# Minibinder variants against a DUF4180 protein

The target is a DUF4180 domain-containing protein from Thermotogae.

Target sequence: MRIIDSETGKICVFDEIEAPFADAQSLLDGISDYVYEGCTNFVFNKEHFPEEFYNLKTGLAGEILQKMTNYRLRIAIVGDFSGIQSRSLNAFILESNRGSQNFFVSTEEEAIQKLSGQSIQR

Starting binder sequence: MSSFDVAARIYADKSLSFRIRLNRVVYVLVYGDEDLDDDEDDLYFFLWLFARESGDFEGLFALPRAIKKAVIKGDKEKAMELVKEYQ

Backbone model:
């Protein structure tokens, strides 16, 4: 796990976790120490979330991401999203990436760029 | 044009109120010609958009499951009543 300073705050990059986050509480438990250290932005790998997260009708993605928003925490998920067949999941990813709270990106560098802010700086 | 595409156009139509868009989007998805297996994901996605816009995640996240239950029982009219009863 690495901490990166940015204009929008500290970014915590998770390389490995013990098990995929099965619910919002397990995610909060996994990051709580780093929230206390001042991290407000988190980078995870696609595999850190179970397959249920990527199945919208389970409600898991909405629950986790809304909980993060309620605590004023942002995440970026790094993985290969190019092969997704579900039109709704593709639309969910697209709409998330158009916002500023949660991102689904292909590289860690892109995740850090998104979380460092999209502020109009010359 | 698919029911998803029609729903997306309705959602994006800023000339329509929140309640009109919500009711029309759900109507198109419930009465559309799409496979039922895809409908619940589509309902979840659009209800998530409305929840994000309104801030009412608890009220709107209860709807996809209840709407799907009514449709499985063949009661599309009940599905639309659930949406209309939403504040």
């Amino acid at each position: 796990m690495r901490i990166i300073d940015s204009e929008t705050g500290k970014i915590c990059v998770f390389d490995e976790i013990e098990a995929p986050f099965a619910d919002a509480q397990s995610l909060l438990d996994g990051i709580s120490d780093y929230v206390y250290e001042g991290c407000t932005n988190f980078v995870f790998n696609k595999e850190h979330f179970p397959e249920e997260f990527y199945n919208l009708k389970t409600g898991l993605a909405g629950e986790i991401l809304q909980k993060m928003t309620n605590y004023r925490l942002r995440i970026a998920i790094v993985g290969d999203f190019s092969g997704i067949q579900s039109r709704s999941l593709n639309a969910f990813i697209l709409e998330s990436n158009r916002g500023s709270q949660n991102f689904f990106v292909s590289t860690e560098e892109e995740a850090i760029q998104k979380l460092s802010g999209q502020s109009i700086q010359r | 044009m698919s029911s998803f595409d029609v729903a997306a156009r309705i959602y994006a139509d800023k000339s329509l109120s929140f309640r009109i868009r919500l009711n029309r989007v759900v109507y198109v998805l419930v009465y559309g010609d799409e496979d039922l297996d895809d409908d619940e994901d589509d309902l979840y996605f659009f209800l998530w958009l409305f929840a994000r816009e309104s801030g009412d995640f608890e009220g709107l996240f209860a709807l996809p499951r209840a709407i799907k239950k009514a449709v499985i029982k063949g009661d599309k009219e009940k599905a639309m009543e659930l949406v209309k009863e939403y504040q």

All structures here are predicted, and every change in binding is computed from them rather than measured.

1. What does W48F do to the starting design, the first baseline, in which binder Trp48 rests against target Phe92 and Glu95? Computed binding goes down sharply. The mutant cannot be placed reliably on the target, which suggests that a phenyl ring is too small to replace the indole on this patch.

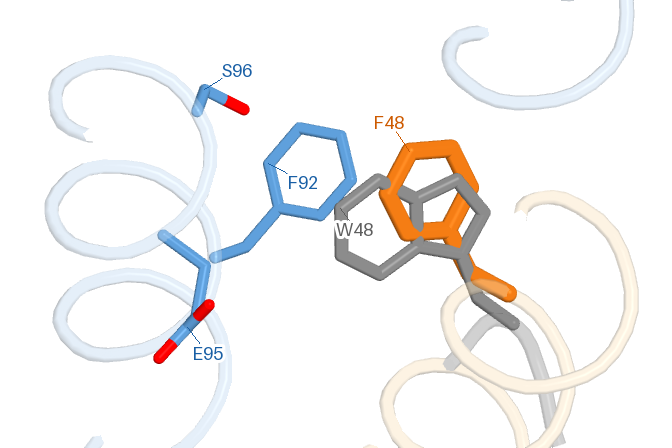
W48F beside target Phe92, Glu95 and Ser96, with the old side chain in gray, the new one in orange and target residues in blue. Throughout, dashed lines are the polar contacts of just the one model drawn; a bond that most other predictions lack is treated as absent in the text.

2. Binder Arg52 forms a salt bridge with target Glu95, so how does R52K fare? Predicted binding is about the same, and the baseline stays. Lys52 keeps the bridge, and binder Phe4 gains contact with target Ser88. Either positive side chain seems to suit the glutamate.

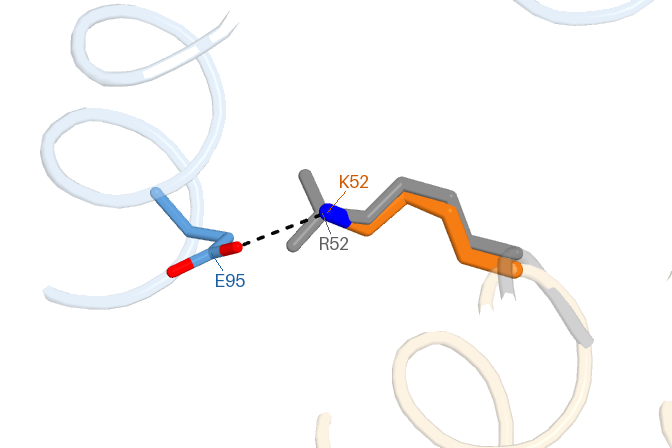
R52K beside target Glu95.

3. What follows from D41F, given that binder Asp41 touches target Leu56 and Lys57 and hydrogen-bonds to the Lys57 backbone? The mutant is a far poorer predicted binder. No convincing complex emerges, probably because the phenylalanine side chain cannot make that hydrogen bond and is too bulky for the site.

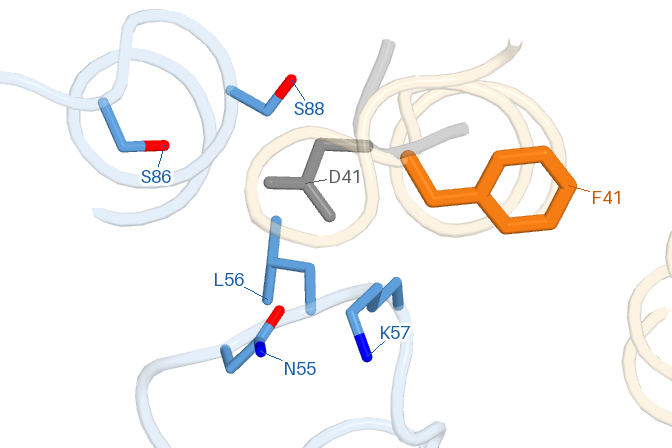
D41F near target Asn55, Leu56 and Lys57.

4. Binder Phe4 lies against target Arg87 and Ala91, binder Tyr44 against target Leu56 and Gly59, and binder Arg65 grazes target Thr58. What happens with F4L, Y44F and R65P together? The mutant underperforms badly in silico, and its position on the target is uncertain. A lost ring, a lost hydroxyl or a proline inside helix 4 could each be responsible.

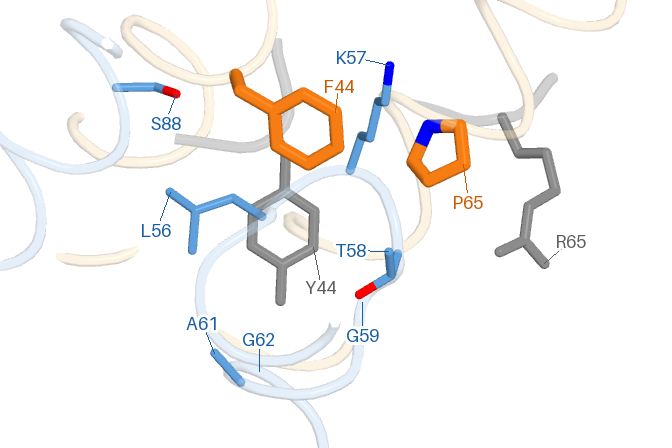
Y44F and R65P near target Leu56, Thr58 and Gly59.

5. How do F45V, F57H and F61I affect the design, when binder Phe45 meets target Ala91, Phe92 and Glu95, and binder Phe57 and Phe61 meet target Gln66 and Gly62, respectively? Predicted binding is much weaker. No dependable binding arrangement remains. Replacing three phenyl rings with smaller or more polar groups plausibly removes too much nonpolar surface, though the individual effects cannot be separated.

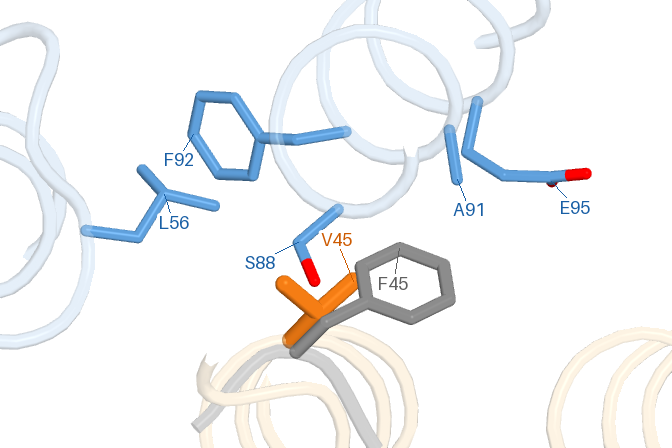
F45V near target Ala91, Phe92 and Glu95.

6. What comes of combining D41N, F45Y and R52K, where the old residues contact, in turn, target Leu56 and Lys57, the target patch around Phe92, and target Glu95? Computed binding goes up, and this mutant becomes the baseline. Asn41 keeps the backbone hydrogen bond, Tyr45 covers target Ala91 and Phe92, and Lys52 keeps the salt bridge, while binder Asp42 loses its hydrogen bonds to target Ser88. Since R52K alone changes little, the gain probably involves position 41, position 45 or both.

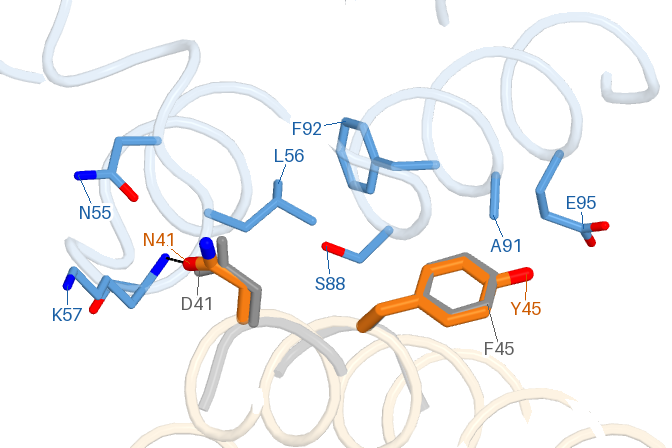
F45Y and D41N near target Leu56, Lys57, Ala91 and Phe92.

7. Binder Glu40 sits against target Lys57, so what is the effect of E40L? The mutant is a better predicted binder and is carried forward. Leu40 still touches Lys57, which binder Asp37 now reaches too, and binder Phe4 and Tyr45 gain contact with target Ala91 and Ser88, respectively. Leucine may suit the hydrocarbon stem of the lysine better than glutamate does.

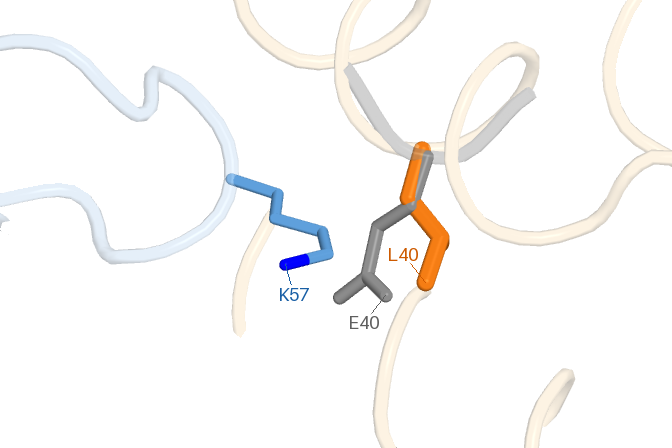
E40L beside target Lys57.

8. How does the baseline respond to N41D, W48Y and F61K, which replace the binder residues facing target Lys57, Phe92 and Glu95, and Gly62? Computed binding drops steeply, leaving no trustworthy model of the complex. A smaller ring at 48 or a new charge at 41 or 61 might each disturb the fit, and this mutant cannot distinguish among them.

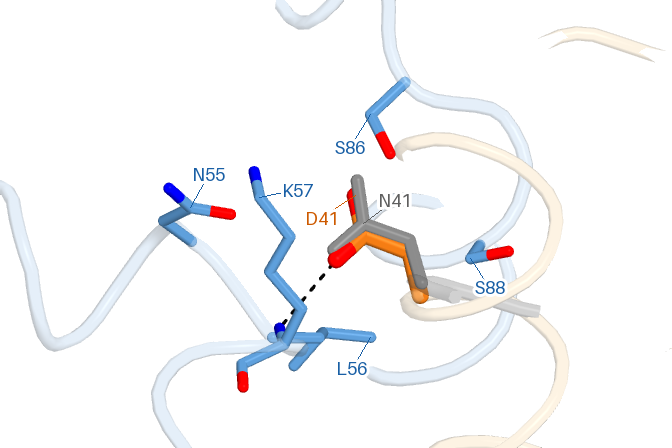
N41D, one of the three substitutions, near target Leu56, Lys57 and Ser88.

9. What about N41D alone, at the binder asparagine that hydrogen-bonds to the backbone of target Lys57? This mutant is expected to be a much weaker binder. The hydrogen bond survives, and binder Asp42 regains its bonds to target Ser88 while binder Tyr45 loses touch with that serine. These contacts do not explain so large a drop. One possibility is that a neutral amide is easier to bury than a charge, especially on such an acidic stretch of the binder.

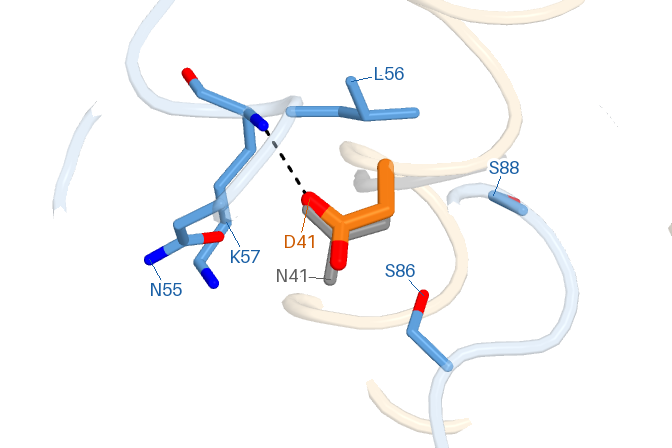
N41D near target Asn55, Leu56, Lys57 and Ser88.

10. Binder Phe4 contacts target Arg87, Ser88 and Ala91, binder Asp38 just brushes target Arg87, and binder Tyr45 lies over target Ser88, Ala91 and Phe92. What do F4S, D38L and Y45H do together? They make a far poorer predicted binder, with no well-defined placement. Losing two large rings from the same target helix is a likely cause, but no single substitution can be blamed.

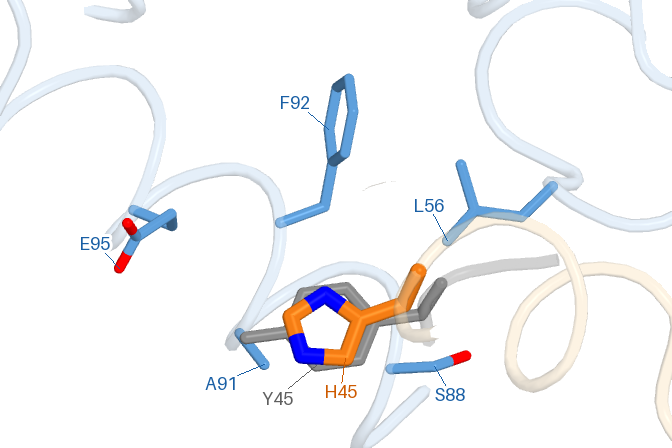
Y45H near target Ser88, Ala91 and Phe92, with the mutant laid onto the baseline's pose.

11. What does D42E do to a design whose Asp42 forms a salt bridge with target Arg87? Predicted binding is far weaker. Glu42 loses the bridge and only skims target Ser88. Binder Tyr45 also parts from Ser88, although binder Ser2 gains a hydrogen bond to target Arg87. The charge is unchanged, so the extra methylene probably carries the carboxylate out of position.

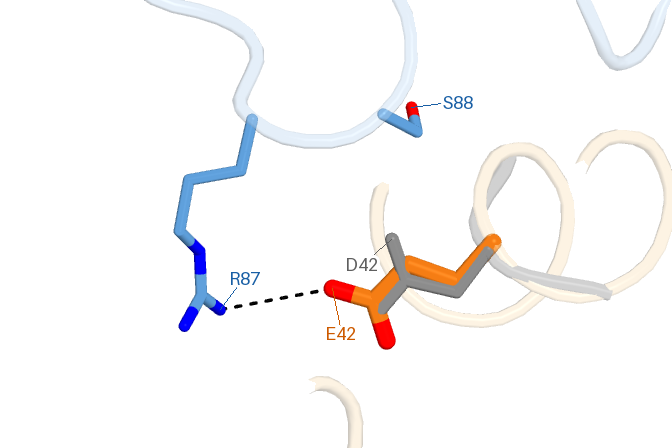
D42E beside target Arg87 and Ser88.

12. How does Y45E fare, replacing the binder ring that covers target Ser88, Ala91 and Phe92? In silico it underperforms the baseline by a wide margin. The model finds no reliable fit, presumably because a flexible, charged side chain is a poor partner for the nonpolar alanine and phenylalanine.

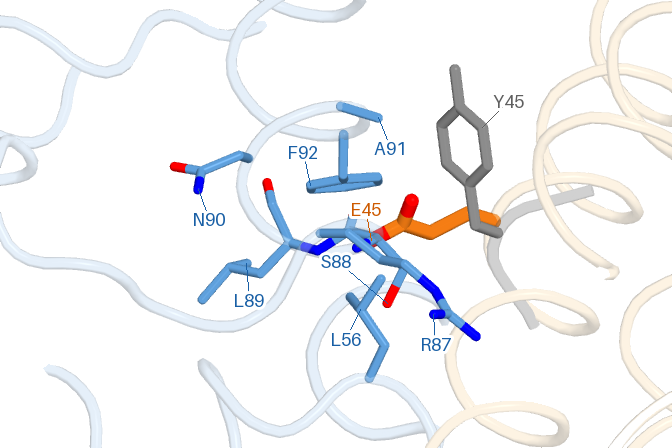
Y45E near target Ser88, Ala91 and Phe92, superimposed on the baseline's pose.

13. What happens when D42L puts leucine in place of the binder aspartate paired with target Arg87? Computed binding goes down heavily, and the bound position becomes unclear. Leucine branches like aspartate but cannot form a salt bridge. Taken with D42E, this suggests that the site needs both negative charge and short reach.

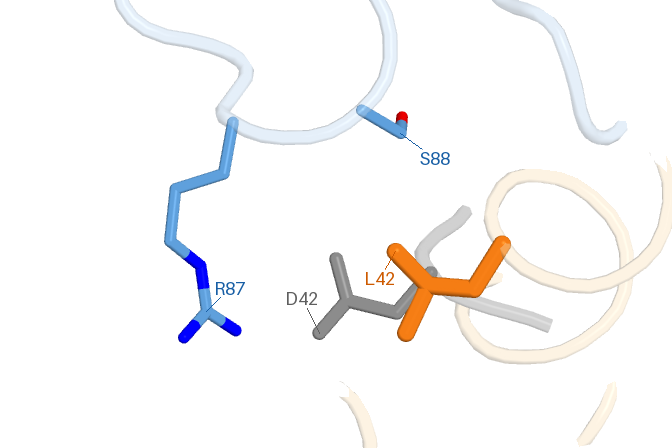
D42L beside target Arg87 and Ser88.

14. Binder Pro64, in helix 4, has no steady contact with the target, so what does P64A do? The mutant is expected to be a stronger binder and becomes the baseline. Ala64 makes no steady contact either, but its neighbor Arg65 gains a salt bridge with target Glu63. Proline lacks the backbone NH used in helical hydrogen bonding, so alanine may make the helix more regular and position Arg65 better.

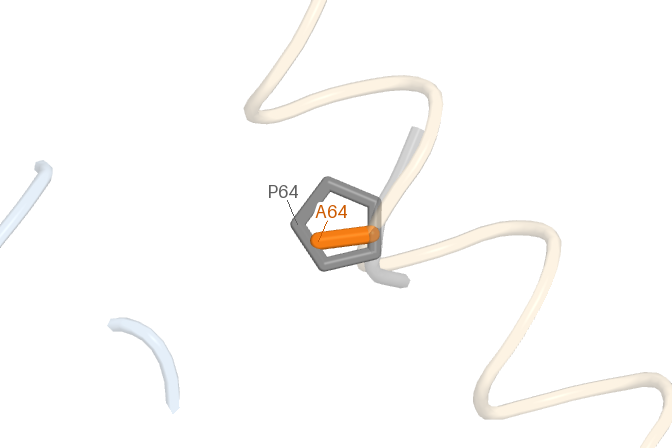
P64A, with no target residue close enough to be drawn.

15. What is the result of K52R, which returns arginine to the binder position salt-bridged to target Glu95? Computed binding holds roughly level, so the baseline keeps Lys52. Arg52 makes the same bridge, while binder Tyr45 gains contact with Glu95 and binder Leu49 loses it. The two basic residues again appear interchangeable.

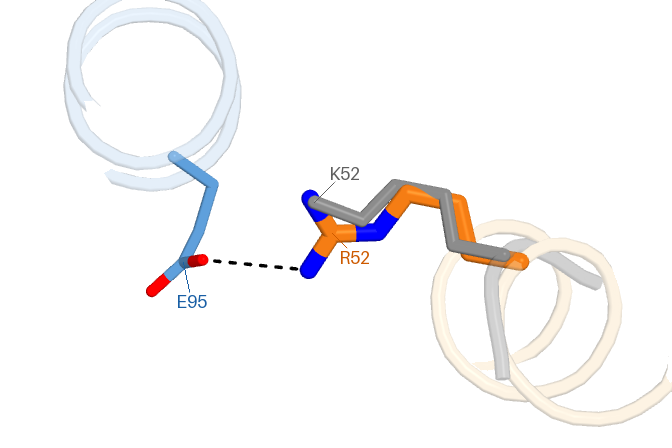
K52R beside target Glu95.

16. And how does K52M fare, exchanging the binder lysine paired with target Glu95 for an uncharged side chain? It performs about as well in silico, and the baseline is unchanged. Met52 makes only glancing contact with Glu95. The salt bridge therefore seems to add little, perhaps because pairing the charges scarcely repays the cost of taking them from water.

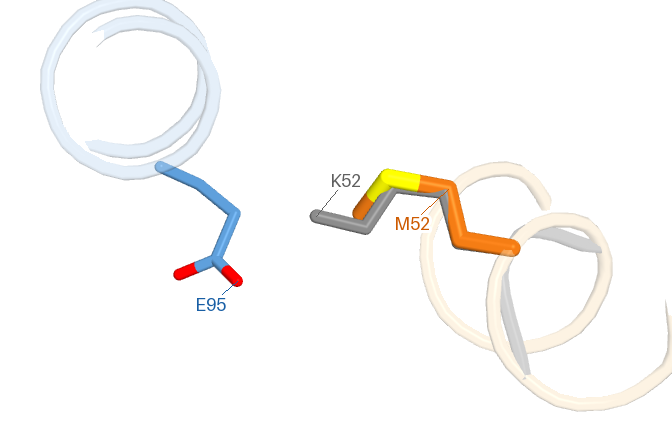
K52M beside target Glu95.

17. What does N41F do where binder Asn41 nestles against target Leu56 and Lys57 and hydrogen-bonds to the latter's backbone? Predicted binding is much weaker, and the mutant has no settled place on the target. As with D41F, a large nonpolar ring seems ill suited to a site where a small polar group meets the backbone.

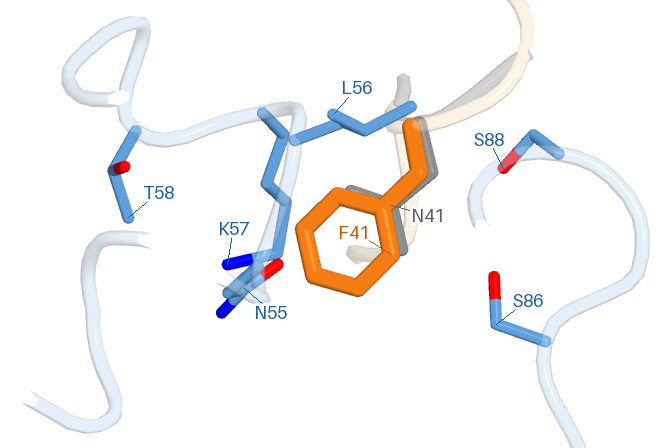
N41F near target Asn55, Leu56 and Lys57, overlaid on the baseline's pose.

The best design overall is mutant 14, which carries E40L, D41N, F45Y, R52K and P64A and is a far better predicted binder than the start.

Final binder sequence: MSSFDVAARIYADKSLSFRIRLNRVVYVLVYGDEDLDDDLNDLYYFLWLFAKESGDFEGLFALARAIKKAVIKGDKEKAMELVKEYQ

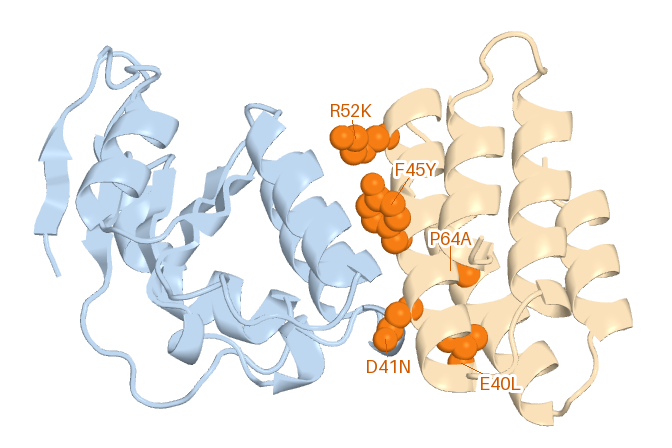
The whole final complex, with the target in pale blue, the binder in pale orange and the side chains that differ from the start as orange spheres.

The predictions favor a binder whose helix 3 spans two target patches, one around Leu56 and Lys57 and the other running from Arg87 to Glu95. At the first, they prefer a small, neutral asparagine at binder position 41, hydrogen-bonded to the Lys57 backbone, and leucine over glutamate at 40. At the second, they call for a short acid, binder Asp42, opposite target Arg87, and large aromatics, binder Tyr45 and Trp48, over target Ala91, Phe92 and Glu95. Tyrosine is never compared with phenylalanine at 45 in isolation, so its advantage is uncertain.

In binder helix 4, alanine is favored over proline at 64, apparently helping Arg65 reach target Glu63. Binder Phe4, Tyr44, Phe57 and Phe61 also line the modelled interface and are sensible to keep, although they are changed only in combinations. Binder position 52 is tolerant, accepting lysine, arginine or methionine.

The predictions argue against an acid or a bulky ring at binder position 41, a longer acid or a nonpolar residue at 42, an acid at 45 and a smaller ring at 48. Even conservative substitutions such as N41D, D42E and W48F carry a large cost in computed binding.